# Swapping side chains on a minibinder against a DUF3144 protein

The target is a DUF3144 domain-containing protein from Rhodospirillales.

Target sequence: MTVGQRRTDDTAGVLPPQEGLANLRSELLLTLPRLLNRAMQGYSRFAAGCPPDDPKGFVAYQAGCRAALSHVQLLVKLAHWARANGLDEPPEFDADRLDGLIREAEDALRNETIDDQ

Starting binder: SELIRLLRRLRRVFLKIRKSGSKNPDILKILSDALFQLAPYVIYEAANDEDEDPAEEVIRFALFFAEYMAQ

Co-folded model of the target and the binder:
Amino acid sequence: MTVGQRRTDDTAGVLPPQEGLANLRSELLLTLPRLLNRAMQGYSRFAAGCPPDDPKGFVAYQAGCRAALSHVQLLVKLAHWARANGLDEPPEFDADRLDGLIREAEDALRNETIDDQ
Amino acid sequence: SELIRLLRRLRRVFLKIRKSGSKNPDILKILSDALFQLAPYVIYEAANDEDEDPAEEVIRFALFFAEYMAQ
């Protein structure tokens, strides 16, 4: 921030190790209230709609609600991290489960662009 | 290292979603769930190690993803 002589130009958006993380935490604290509010408004707007009567429409409605809630959950977790001065030890890491989730997302994106039926 | 590989794969998926403009709630939920599980581990590892670059990467990714979801 104030000592530009050590780092003449960082245009890639990569922050210094320790100062970068502190700056990112501050950035999150400044922006998260706005993002959380917009996410909650999106959820409320989507959930307030009348659920469709047809099965296909109802499934899409449920998926929208789940996506909005997942978004709120992510923002709450980031807010907790930003305020807590660190992160408690998370549950045991499951790389296979995470790899499966990423593969599922890759496949879903591929199907969206190829199969529009 | 495995965390970083997975983080970069996930980021690549997000970039494709952003480029396409997709708002498919199923895809976004899967991506959000994956990021929700990955980010705490990357941040926790960085806090215990001397290398915080992966933590900066995952936090910035999470912020960009959150902004995309909010639009």

Every structure and outcome here is computed, and no binding has been measured.

## Round 1

What does L38E+E56S+L63F do to the starting design, our first reference?

Result: Computed binding goes down. In the reference, binder Leu38 rests against target Leu98, Leu63 meets target Glu27 and Leu28, and Glu56 only grazes the surface. The variant cannot be placed reliably. A charge beside Leu98 or extra bulk at binder position 63 could be responsible.

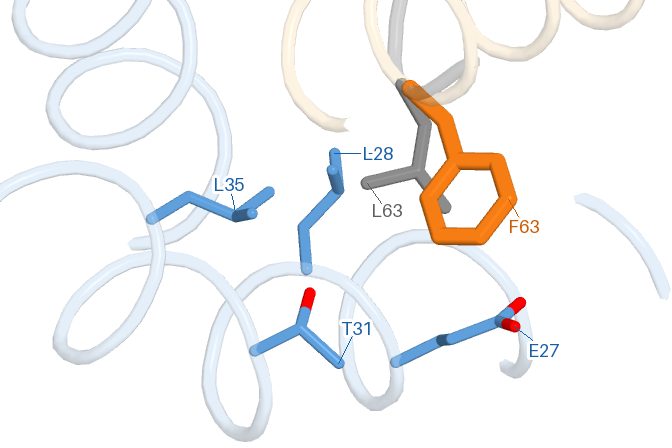
L63F laid onto the reference pose near target Glu27 and Leu28, with the old side chain gray, the new one orange and target residues blue. These views use one predicted model apiece and draw its polar contacts as dashes; the description keeps to bonds found in a majority of the models.

## Round 2

Does K29R, one positive side chain for another, matter?

Result: The modelled interface improves, and this becomes the reference. In the binder's second helix, Lys29 lay against target Arg66 and Ala67, whereas Arg29 sits near the like charge of Arg66, which does not explain the gain. Contacts also shift elsewhere, with binder Leu38 reaching target Phe93.

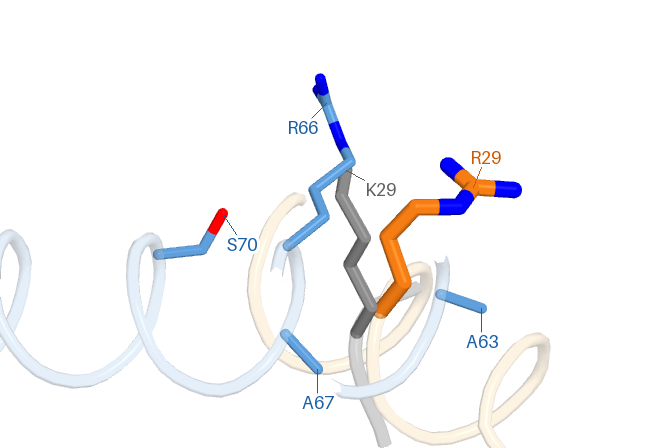
K29R beside target Arg66 and Ala67.

## Round 3

How does I27G+Y41F+A66T fare?

Result: Predicted binding is greatly reduced, with no dependable pose. Binder Ile27 had touched target Ala108 and Leu109, Tyr41 target Phe93, and Ala66 target His71. Glycine removes a hydrophobic side chain and may loosen the helix, but the three effects cannot be separated.

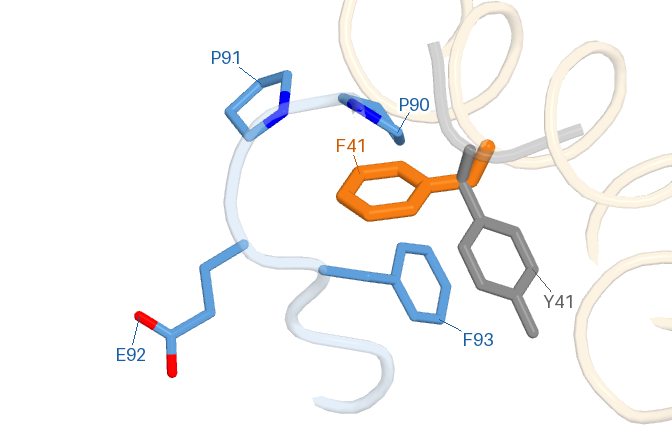
Y41F beside target Pro91 and Phe93.

## Round 4

What about I27F+D53Q+M69I?

Result: The modelled interaction gets weaker, and the binder's placement becomes uncertain. Binder Asp53 had no lasting contact, while Met69 lay against target Ala67 and Ala68. Branched isoleucine may fit poorly there, or phenylalanine may crowd target Ala108 and Leu109.

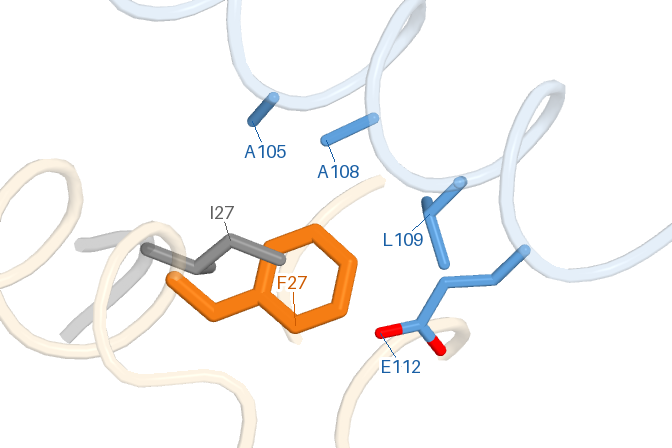
I27F beside target Ala108 and Leu109.

## Round 5

Where does N24S+P25E+I30Y take us?

Result: Computed binding goes down sharply, leaving no trustworthy pose. Binder Asn24, in a loop, only skimmed target Glu112. Binder Pro25 met target Ala60 and Ala63, and Ile30 met target Leu101, Glu104 and Ala105. Larger, more polar replacements plausibly suit these mostly nonpolar patches less well.

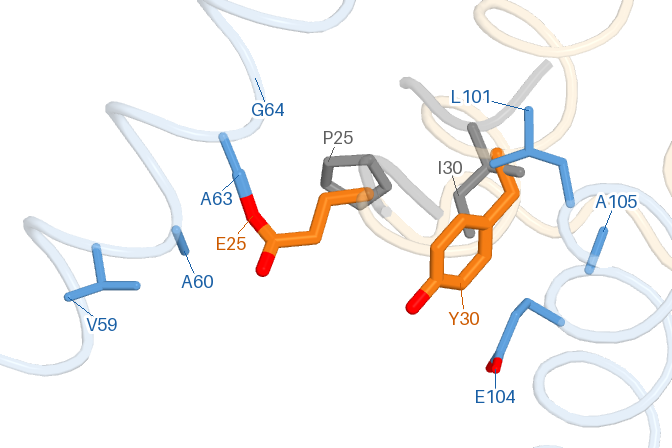
I30Y and P25E with target Ala60, Ala63, Leu101, Glu104 and Ala105.

## Round 6

What would you expect from D33E+A47R+A66S?

Result: Computed binding goes up greatly, and all three swaps enter the reference. Binder Ser66 keeps alanine's contact with target His71 and adds a hydrogen bond. Binder Arg47 bonds to the backbone of target Leu87, where alanine had no steady partner. Binder Glu33 only brushes target Leu101, which aspartate pressed against. The new hydrogen bonds are a likely explanation, though neither is tested alone.

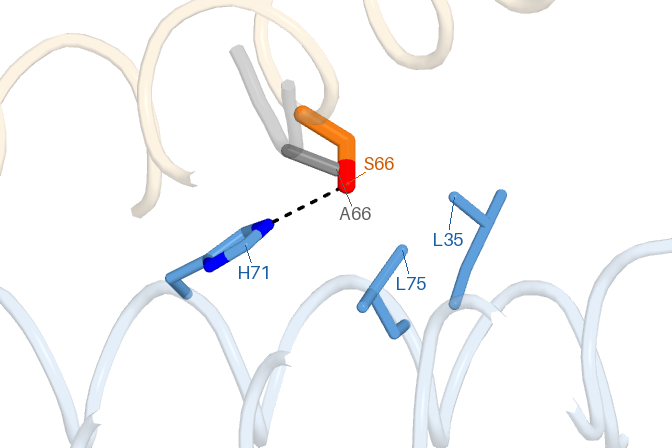
A66S with target Leu35, His71 and Leu75.

## Round 7

How do the three amides of L3N+F36Q+P40N perform?

Result: The modelled interface deteriorates. Binder Asn3 still touches target Phe93. Binder Gln36 retains target Gln73, Leu74 and Lys77 and adds a hydrogen bond to the Ser70 backbone. Binder Asn40 keeps target Pro91 but loses Lys77, and the salt bridge from binder Arg29 to target Glu104 disappears. The losses may outweigh the new bond.

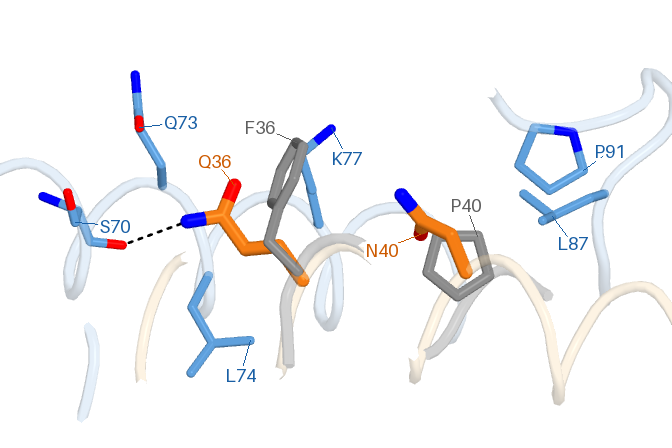
F36Q and P40N with target Ser70, Gln73, Leu74, Lys77 and Pro91.

## Round 8

What follows from R9E+R29K+S32Y?

Result: The modelled interaction gets much weaker, and no reliable pose emerges. Binder Arg9 had formed salt bridges with target Asp99 and Glu106, so glutamate there probably brings repulsion. Binder Arg29 had paired with target Glu104, and little Ser32 sat against target Ser70, where tyrosine may not fit.

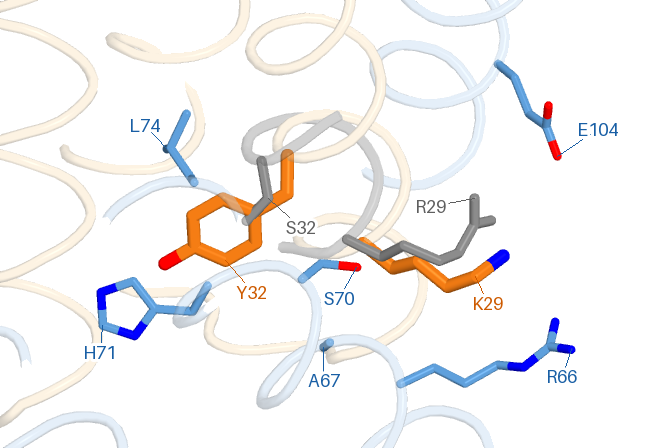
S32Y and R29K with target Arg66, Ser70 and Glu104.

## Round 9

Which way does L6I+R29L+E52L move things?

Result: Predicted binding is strongly reduced. Binder Leu6 touched target Leu98, Asp99 and Ile102, whereas isoleucine meets Ala95 and Leu98. Binder Leu29 cannot form the salt bridge to target Glu104, and Leu52 loses the hydrogen bond to target Leu21's backbone. Losing these polar links may contribute.

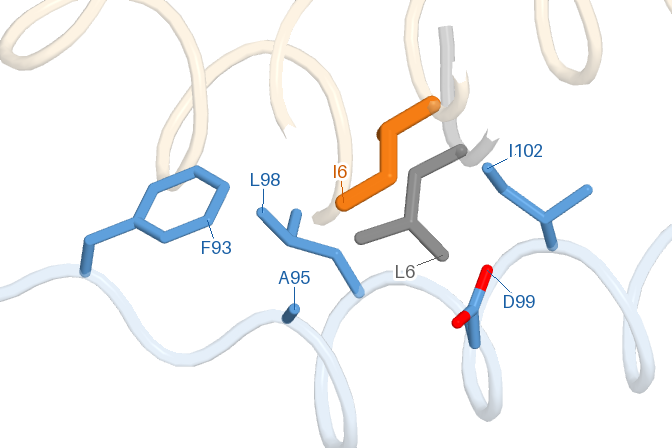
L6I with target Ala95, Leu98, Asp99 and Ile102.

## Round 10

What does M69A do on its own?

Result: The modelled interface deteriorates markedly. Near the end of the binder's third helix, Met69 leaned on target His71, which alanine hardly reaches. Binder Phe36 and Phe65 also lose target Leu74, suggesting that methionine helps seat the surrounding interface.

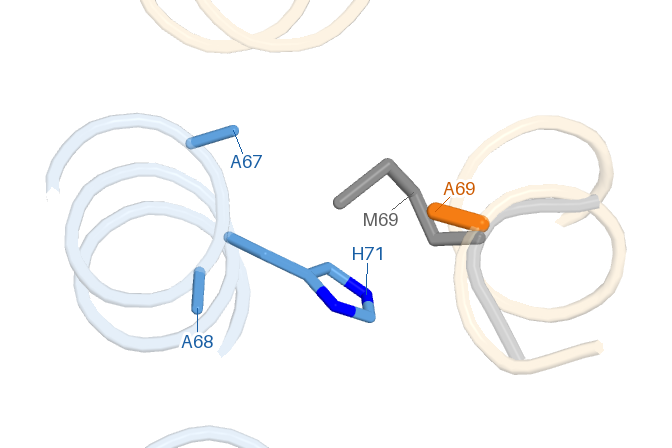
M69A beside target Ala67, Ala68 and His71.

## Round 11

How does the design respond to Y44E+A46E+E52L?

Result: Computed binding falls steeply, and the pose is unresolved. Binder Tyr44 had covered target Pro90 and Pro91, a favorable pairing of rings that glutamate cannot offer. Binder Ala46 grazed target Leu21 and Glu52 bonded to its backbone, so those swaps may also contribute.

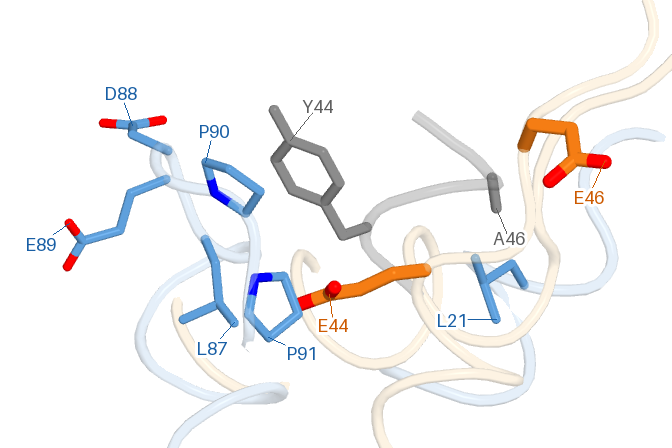
Y44E and A46E laid onto the reference pose, with target Leu21, Pro90 and Pro91.

## Round 12

What happens with R9S+D26R+S32G?

Result: Predicted binding is much reduced, and the binder shifts. Its Ser9 keeps target Ile102 but loses arginine's salt bridges, and Gly32 lets go of target Ser70. Binder Arg26, replacing a scarcely engaged aspartate, pairs with target Glu104, apparently too little to compensate.

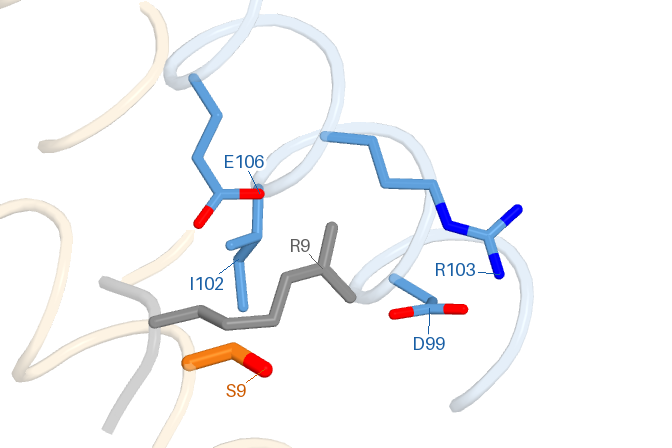
R9S with target Asp99, Ile102 and Glu106.

## Round 13

What does P40N do by itself?

Result: The modelled interaction gets weaker. Binder Asn40 keeps proline's contacts with target Lys77 and Pro91 and even adds a hydrogen bond to Lys77, so local contacts do not explain the loss. Proline may shape the second helix in a useful way.

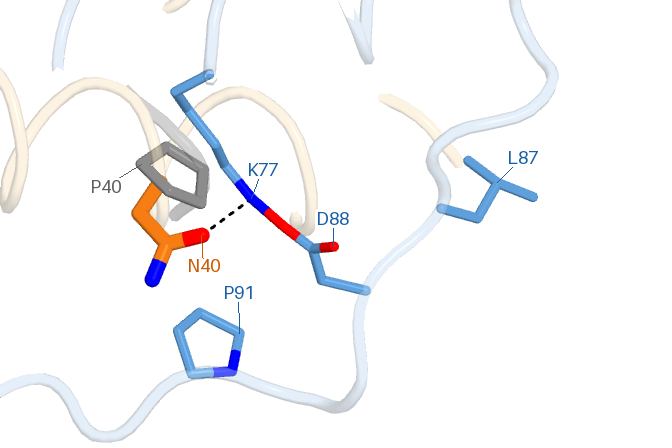
P40N beside target Lys77 and Pro91.

## Round 14

And E52L alone?

Result: Computed binding goes down. Binder Leu52 touches target Gly20 and Leu21, but its side chain cannot make glutamate's hydrogen bond to the Leu21 backbone. That loss may also be part of what happens in rounds 9 and 11.

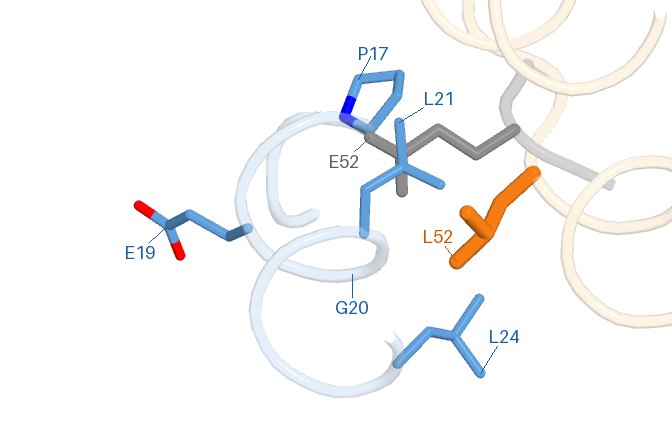
E52L beside target Gly20 and Leu21.

## Round 15

What comes of S32A, which removes a hydroxyl?

Result: Predicted binding is greatly reduced. Binder Ala32 touches target Ser70 just as serine did, while binder Phe65 loses target Leu74. The hydroxyl appears to matter, but these contacts do not account for so large a drop.

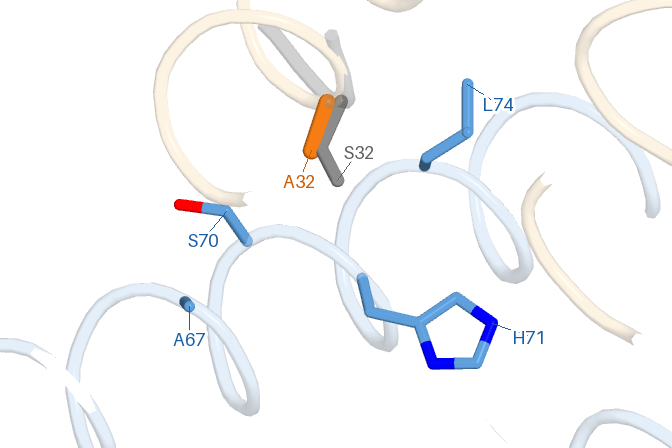
S32A with target Ala67, Ser70, His71 and Leu74.

## Round 16

How does L6R+I30A+F36Q turn out?

Result: The modelled interaction gets stronger, giving a new reference. Binder Arg6 keeps leucine's contacts with target Leu98 and Ile102 and forms a salt bridge with Asp99, which binder Arg9 gives up. Binder Ala30 loses target Leu101 but keeps Glu104 and Ala105, and binder Gln36 retains phenylalanine's neighbors. Elsewhere, binder Ser32 gains a hydrogen bond to target Ser70, and Glu33 a salt bridge to target Arg66. No single swap can be credited.

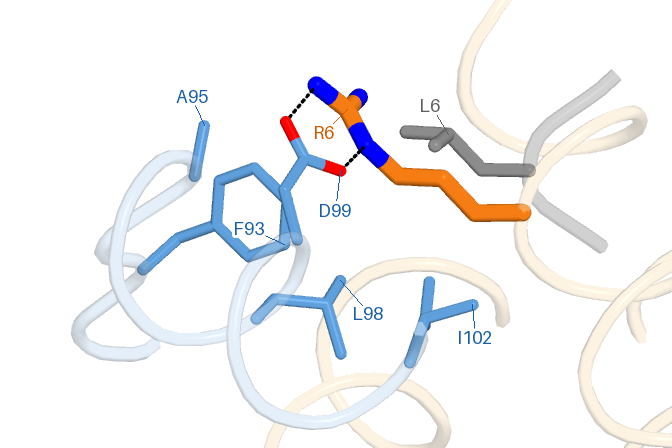
L6R with target Leu98, Asp99 and Ile102.

## What the predictions favor

The best design comes from round 16. It carries L6R+K29R+I30A+D33E+F36Q+A47R+A66S, and its predicted binding is greatly improved over the start.

Final binder: SELIRRLRRLRRVFLKIRKSGSKNPDILRALSEALQQLAPYVIYEARNDEDEDPAEEVIRFALFFSEYMAQ

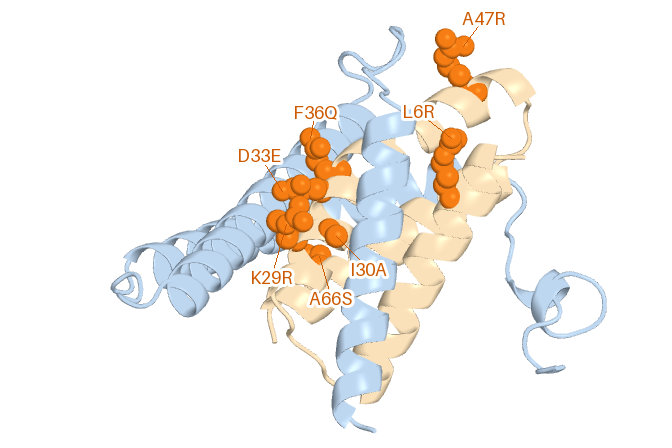
The final complex, with the target pale blue, the binder pale orange and side chains that differ from the start as orange spheres.

On the binder's first helix, the predictions favor arginines at 6 and 9, whose stems lie against target Ile102 while their tips pair with target Asp99 and Glu106.

Along target Arg66 to His71, single swaps support binder arginine over lysine at 29, serine over alanine at 32, and methionine over alanine at 69. Elsewhere they support binder Pro40, against target Lys77 and Pro91, and the hydrogen-bonding Glu52, at target Leu21.

Evidence from combined swaps, including that for the first helix, is less certain. It points to binder Ile27 against target Ala108 and Leu109, tyrosines at 41 and 44 along the target's Pro90 to Phe93 loop, and polar links from binder Glu33, Arg47 and Ser66.

The predictions discourage trimming binder Ser32 or Met69 to alanine and making position 52 hydrophobic. More tentatively, they disfavor bulky rings at 27, 30 and 32 and acids at 9, 38 and 44. An added hydrogen bond does not by itself guarantee better computed binding, as binder Asn40 shows.